# Fitting a minibinder to the NADH:ubiquinone oxidoreductase 30 kDa subunit domain

This site mixes nonpolar side chains with charged groups and exposed backbone, so a binder has to cover greasy surface while compensating polar atoms for the water they lose. The target was an NADH:ubiquinone oxidoreductase 30 kDa subunit domain-containing protein from Chloroflexota. None of the binders was made or tested, and all structures and binding effects are predictions.

Target sequence: MTERPTDNQKLDESIVDLTAGKPSETAVDGLNPKGQEFSKIMDRALAGYKVTSGGRGDMPSVLIQKDDLTAIAGMCKKDLGMDMLHCLFAVDYEDYLEINYVLFSIQNDQKLLLKIHLPAEKPRVSTLEHLWISANWYERETRDLFGVEFDGSSDLSPLLLFDGFEGNPGLRSFPLHDYEEW

Starting minibinder, 69 residues: HYKYYSLGELLDLISMAKNKEEVKAVIREAKDAVKKKYSKEFIKKGIETFLKISGDEEKAQELAKIILN

Each mutant was built on the baseline, the best design up to that point, and compared with it.

## Mutant 1

Changing phenylalanine 42 to glutamine, lysine 45 to tyrosine and isoleucine 53 to asparagine weakened predicted binding. All three lay in the binder's helix 3. Neither the start nor the mutant could be placed reliably on the target, so contacts could not explain the loss. The start remained the baseline.

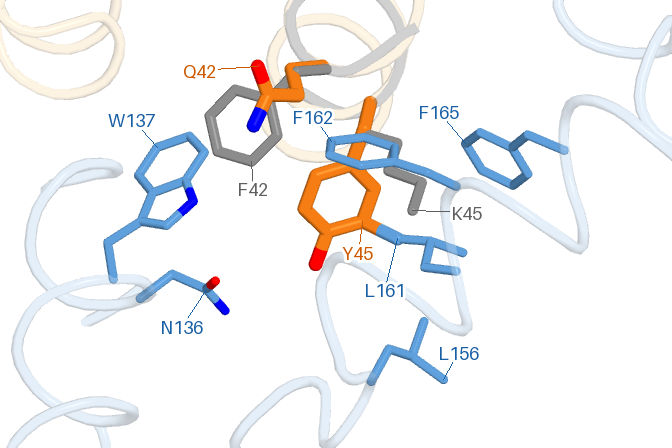
Lysine 45 to tyrosine and phenylalanine 42 to glutamine, with old side chains gray, new ones orange and target residues, including Trp137 and Phe162, blue. In every panel, a dashed line is a polar contact in that particular model; only those that persist from model to model count as bonds in the text.

## Mutant 2

With leucine 7 to phenylalanine and glutamate 9 to aspartate, both in helix 1, the binder ended up binding better in the model. It now had a credible pose, in which Asp9 lay against target Met84 and hydrogen-bonded to His86, while Phe7 made no consistent contact. The shorter acid may have suited that strand, although neither mutation was tried alone. This became the baseline.

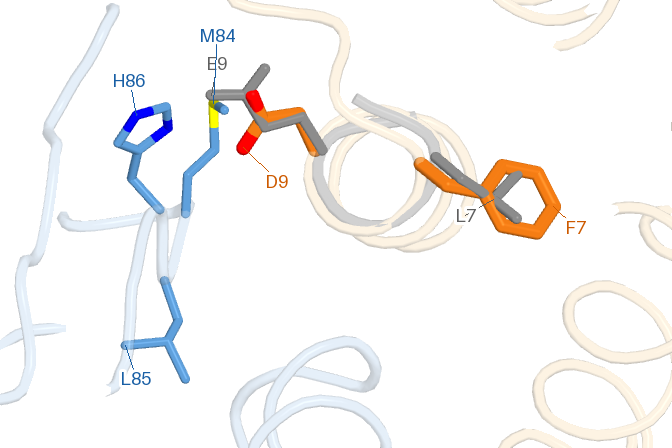
Glutamate 9 to aspartate and leucine 7 to phenylalanine, with target Met84, Leu85 and His86.

## Mutant 3

When lysine 3 to methionine and isoleucine 67 to leucine were introduced, the predicted complex was about as tight as before. Neither position, one in a loop and one in helix 4, engaged the target before or after. The baseline stood.

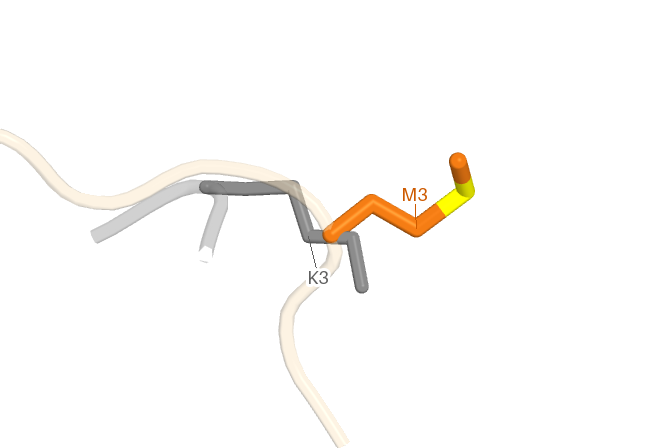
Lysine 3 to methionine, with no target residue near enough to draw.

## Mutant 4

Histidine 1 to asparagine with lysine 3 to methionine made for essentially unchanged computed binding. Both sat in the binder's opening loop, with no lasting target contact in either form, and the pair was not kept.

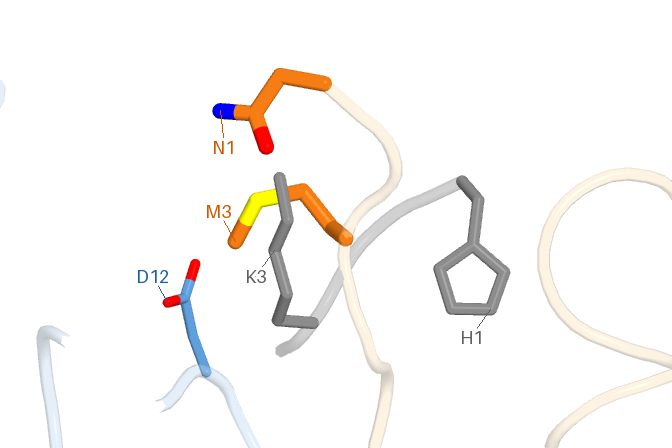
Lysine 3 to methionine and histidine 1 to asparagine, with the target's Asp12.

## Mutant 5

Valine 34 to isoleucine and lysine 52 to arginine had no appreciable effect on predicted binding. Position 34, in helix 2, stayed off the interface. In helix 3, Arg52 preserved lysine's salt bridge to target Asp155 but came near the positive Arg140, a possible cost. Binder Ser6 gained a hydrogen bond to the backbone of target His86, without evident benefit. The baseline was retained.

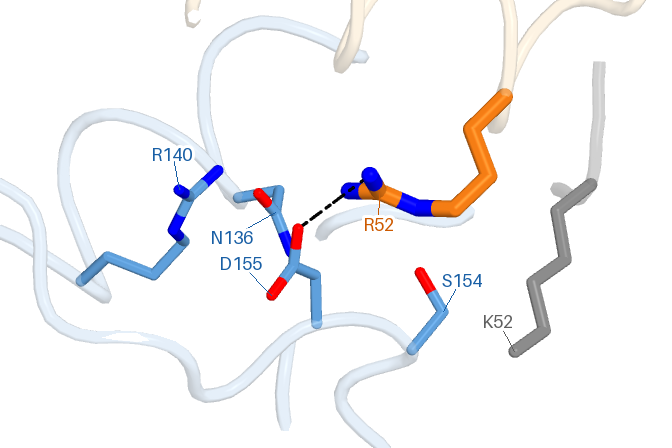
Lysine 52 to arginine, with target Asn136, Arg140, Ser154 and Asp155.

## Mutant 6

With lysine 3 to methionine, valine 34 to isoleucine and phenylalanine 42 to methionine, the binder ended up with better predicted binding. Only position 42 touched the target. Phenylalanine had rested on target Trp137, whereas methionine reached Leu159 too, and binder Lys45 gained a hydrogen bond to that leucine's backbone. A flexible nonpolar chain plausibly spanned the patch better than a rigid ring, though its effect was not isolated. All three mutations were carried forward.

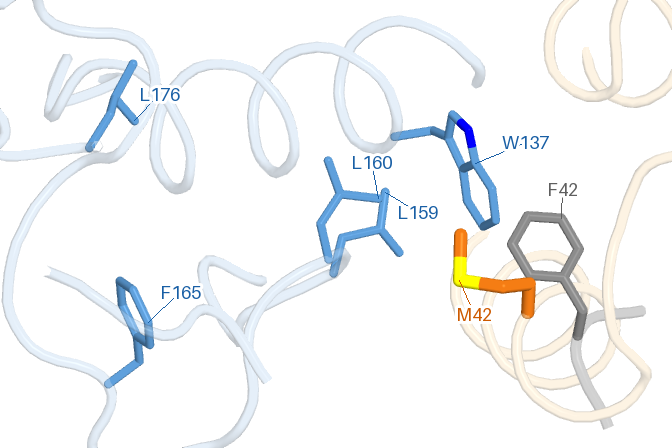
Phenylalanine 42 to methionine, with target Trp137, Leu159 and Leu160.

## Mutant 7

When arginine 28 to glutamate and lysine 52 to arginine were introduced, the modelled complex was scarcely different in strength. Position 28, in helix 2, lay outside the interface. In this baseline Lys52 merely rested against target Asp155, and arginine added a salt bridge, but such pairs often barely repay the cost of shedding water. Neither mutation was adopted.

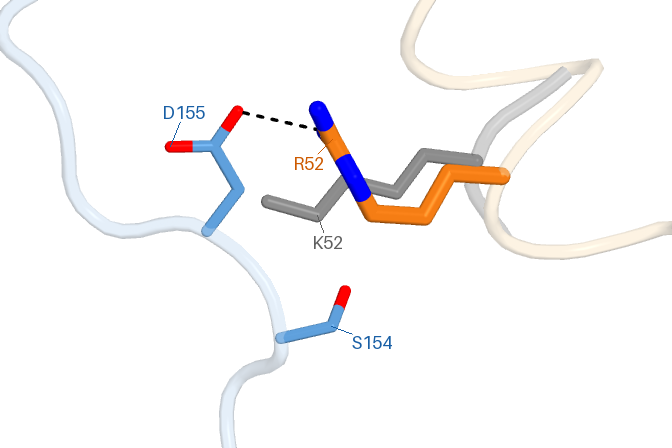
Lysine 52 to arginine, with target Ser154 and Asp155.

## Mutant 8

Alanine 25 to lysine with lysine 52 to arginine made for a binder of about the same predicted affinity. Arg52 again formed a salt bridge with target Asp155, and position 25 in helix 2 found no partner. The baseline stayed in place.

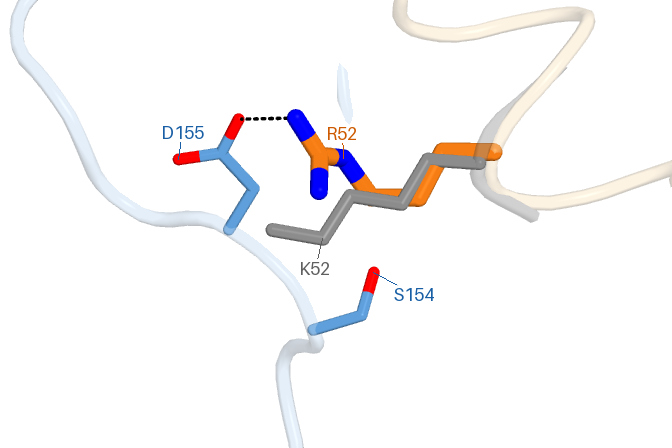
Lysine 52 to arginine beside target Ser154 and Asp155.

## Mutant 9

Lysine 52 to arginine, leucine 63 to methionine and isoleucine 67 to leucine together improved predicted binding. Arg52 now hydrogen-bonded to target Asn136 and Ser154 as well as pairing with Asp155, despite the nearby Arg140. Binder Leu11 and Met16 also settled against target Ser134 and Met84, respectively.

Arginine had brought no gain in earlier combinations, so it could not take sole credit. The two helix 4 mutations made no steady target contact, but may have adjusted the fold so that arginine's branched head reached several partners. This became the baseline.

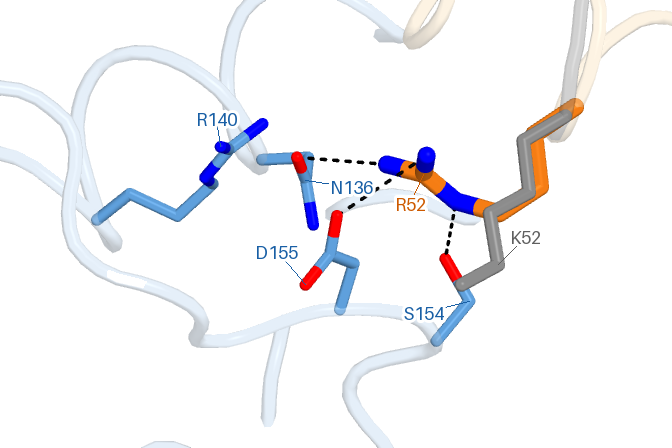
Lysine 52 to arginine among target Asn136, Arg140, Ser154 and Asp155.

## Mutant 10

With phenylalanine 7 to tyrosine, aspartate 9 to phenylalanine and phenylalanine 50 to methionine, the binder ended up binding worse in the model. Position 7, by now against target Trp137, kept that contact, as position 50 did with Ile133. Phe9 covered target Met84 and His86 and gained a backbone hydrogen bond to Tyr138, but lost aspartate's bond to His86. That loss may have outweighed the added packing. The mutant was dropped.

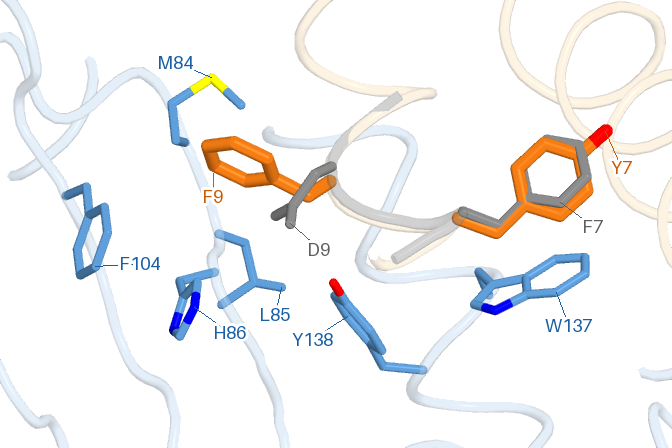
Aspartate 9 to phenylalanine and phenylalanine 7 to tyrosine, with target Met84, His86, Trp137 and Tyr138.

## Mutant 11

When aspartate 12 to asparagine, lysine 45 to methionine and glycine 46 to leucine were introduced, the predicted complex was far weaker. From helix 1, Asp12 had hydrogen-bonded to the target backbone at Leu85, Ile133 and Ser134, and to the Ser134 side chain. Asparagine kept only the bonds to Leu85 and that side chain.

A carboxylate accepts hydrogen bonds through both oxygens, whereas an amide replaces one with a donor, which probably suited this pocket poorly. Met45 and Leu46 added packing against target Trp137, though they may also have contributed to the loss. The baseline stood.

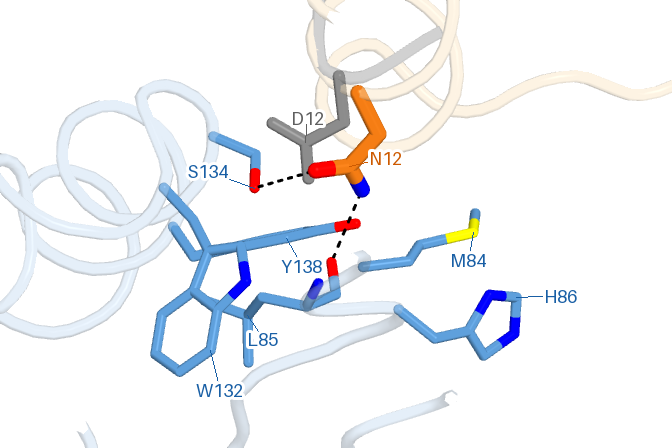
Aspartate 12 to asparagine, with target Met84, Leu85, Trp132 and Ser134.

## Mutant 12

Glycine 46 to arginine, glutamate 48 to tyrosine and serine 54 to aspartate made for a far worse predicted binder. These helix 3 positions had made little or no contact, and now met target Trp137, Leu171 and Ile133, respectively. However, the binder moved, and its Phe7, Leu11 and Met16 lost contacts. The added bulk may have pushed helix 1 out of place. None was kept.

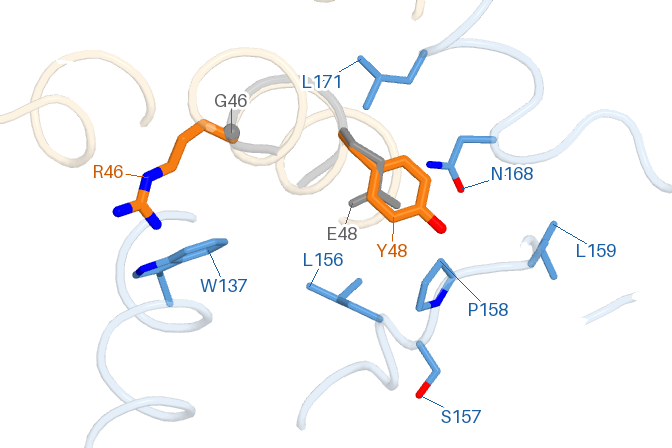
Glutamate 48 to tyrosine and glycine 46 to arginine, with target Trp137, Leu159 and Leu171.

## Mutant 13

Methionine 3 to valine, leucine 11 to threonine and arginine 52 to asparagine greatly weakened computed binding. Leu11 had nestled among target Ile133, Ser134 and Trp137, while threonine only grazed Ser134. Asn52 touched target Leu156 but lost arginine's hydrogen bonds and salt bridge, and position 3 remained uninvolved. The pose shifted, perhaps because both contacting helices lost reach at once. The baseline was retained.

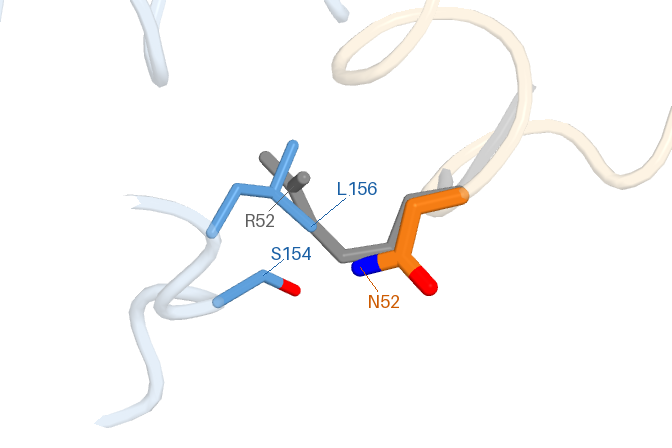
Arginine 52 to asparagine, with target Ser154 and Leu156.

## Mutant 14

With serine 6 to phenylalanine, aspartate 9 to tyrosine and methionine 42 to isoleucine, predicted binding ended up far worse. Loop residue 6 lost its hydrogen bond to target Tyr138, residue 9 lost its bond to His86, and Ile42 no longer reached Leu159. The binder repositioned and found new contacts, but its Asp12 let go of target Leu85. Large rings seemed poor substitutes for the small polar residues, and the mutant was discarded.

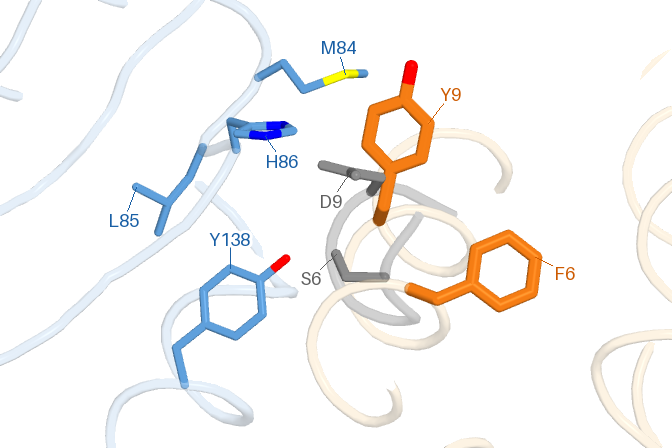
Aspartate 9 to tyrosine and serine 6 to phenylalanine, with target Met84, His86 and Tyr138.

## Mutant 15

When tyrosine 5 to glutamate, lysine 45 to glutamate and isoleucine 53 to valine were introduced, the modelled complex was weaker. In the loop, Glu5 hydrogen-bonded to target His86, which tyrosine had only brushed. Glu45 traded contact with target Leu159 for a salt bridge to Arg140, close to the like-charged Asp155, and Val53 fell short of target Glu129. Repulsion and thinner packing may have outweighed the new bonds. The baseline stood.

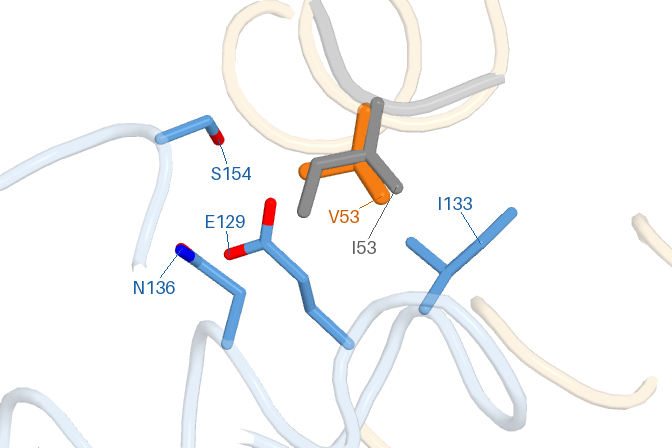
Isoleucine 53 to valine, with target Glu129, Ile133 and Asn136.

## Mutant 16

Leucine 13 to isoleucine with serine 54 to alanine made for a far worse binder in the prediction. Local contacts did not explain this, since residue 13 still met target Met84 and residue 54 still skimmed Ile133. Elsewhere, binder Asp12 and Met16 lost contact with target Met84, and Leu11 with Ser134. Isoleucine branches next to the backbone and may have disturbed helix 1, but was not tried alone. Both mutations were dropped.

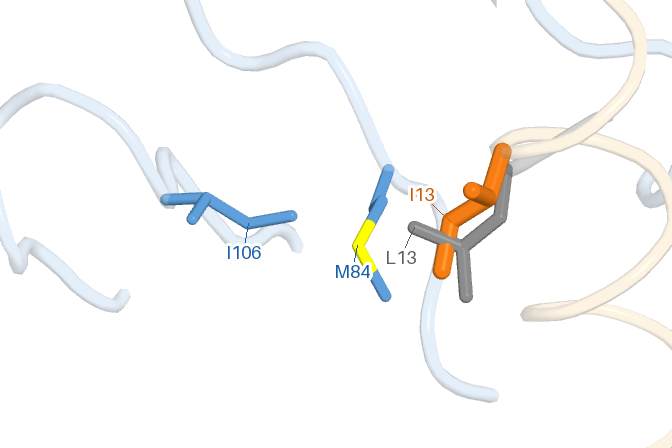
Leucine 13 to isoleucine, with target Met84 and Ile106.

## Mutant 17

Histidine 1 to asparagine, lysine 35 to arginine and lysine 44 to glutamate improved predicted binding. These positions, in the opening loop, helix 2 and helix 3, had no persistent target contact before or after, so the interface offered no explanation. An effect on the binder's fold or overall charge was possible. This became the baseline.

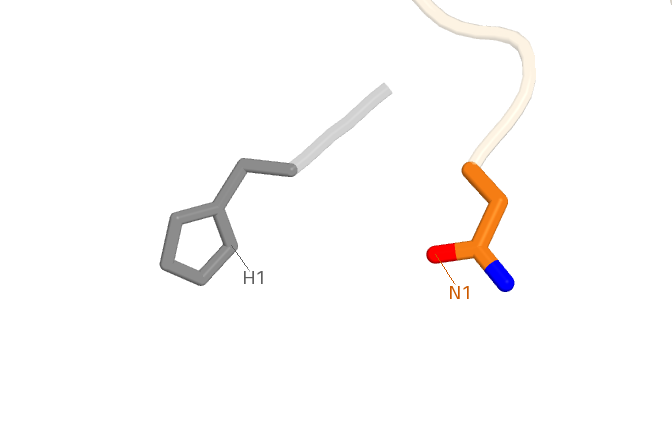
Histidine 1 to asparagine, with no target residue within drawing range.

## Mutant 18

With phenylalanine 7 to methionine, aspartate 12 to leucine and phenylalanine 50 to leucine, the binder ended up with weaker predicted binding. Leu12 occupied aspartate's pocket but made none of its hydrogen bonds, probably leaving target backbone groups unsatisfied. Met7 still met target Trp137, while Leu50 hardly reached Ile133, and binder Leu11 lost its packing against Ile133 and Ser134. The baseline was kept.

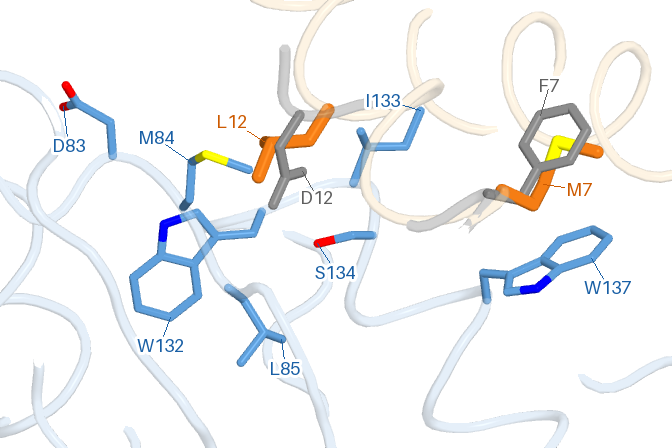
Aspartate 12 to leucine and phenylalanine 7 to methionine, with target Met84, Trp132, Ile133, Ser134 and Trp137.

## The final design

Mutant 17 was the overall best, with a confidently modelled interface and far better predicted binding than the start. It combined the mutations of mutants 2, 6, 9 and 17.

Final sequence: NYMYYSFGDLLDLISMAKNKEEVKAVIREAKDAIRKKYSKEMIEKGIETFLRISGDEEKAQEMAKILLN

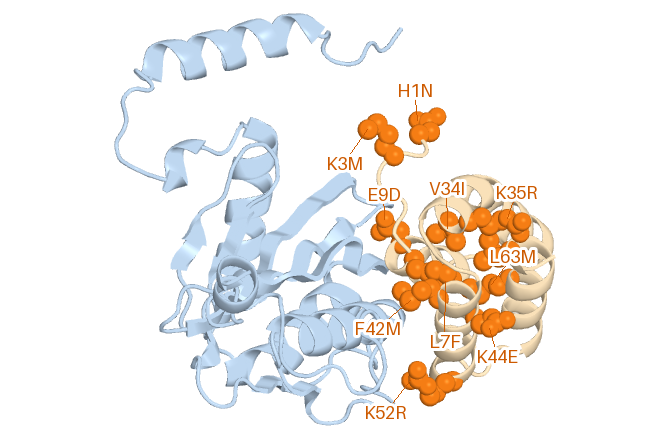
The final complex, with the target pale blue, the binder pale orange and side chains that differ from the start as orange spheres.

## What this target wants from a binder

The predictions favored two helices carrying polar anchors surrounded by nonpolar packing, although mutations always came in groups and individual roles are inferred. On helix 1, they favored short acids: Asp12 for the target backbone at Leu85, Ile133 and Ser134, and Asp9 for His86. Just ahead of these, a small hydroxyl at binder position 6 served target Tyr138. Binder Phe7 and Leu11 covered target Trp137, while Leu13 and Met16 covered Met84.

On helix 3, the models favored a flexible Met42 across target Trp137 and Leu159, with large hydrophobic residues at 50 and 53 against Ile133. Binder Thr49 hydrogen-bonded to target Arg140. Arg52 accompanied a gain only when it reached target Asn136 and Ser154 as well as Asp155.

The predictions disfavored combinations that removed the acid at binder position 12, put aromatic rings at 6 or 9, enlarged Gly46, replaced Lys45 or Ser54, shortened residues 11 and 52, or placed isoleucine at 13. New contacts did not rescue predicted binding in any mutant that disrupted the polar anchors.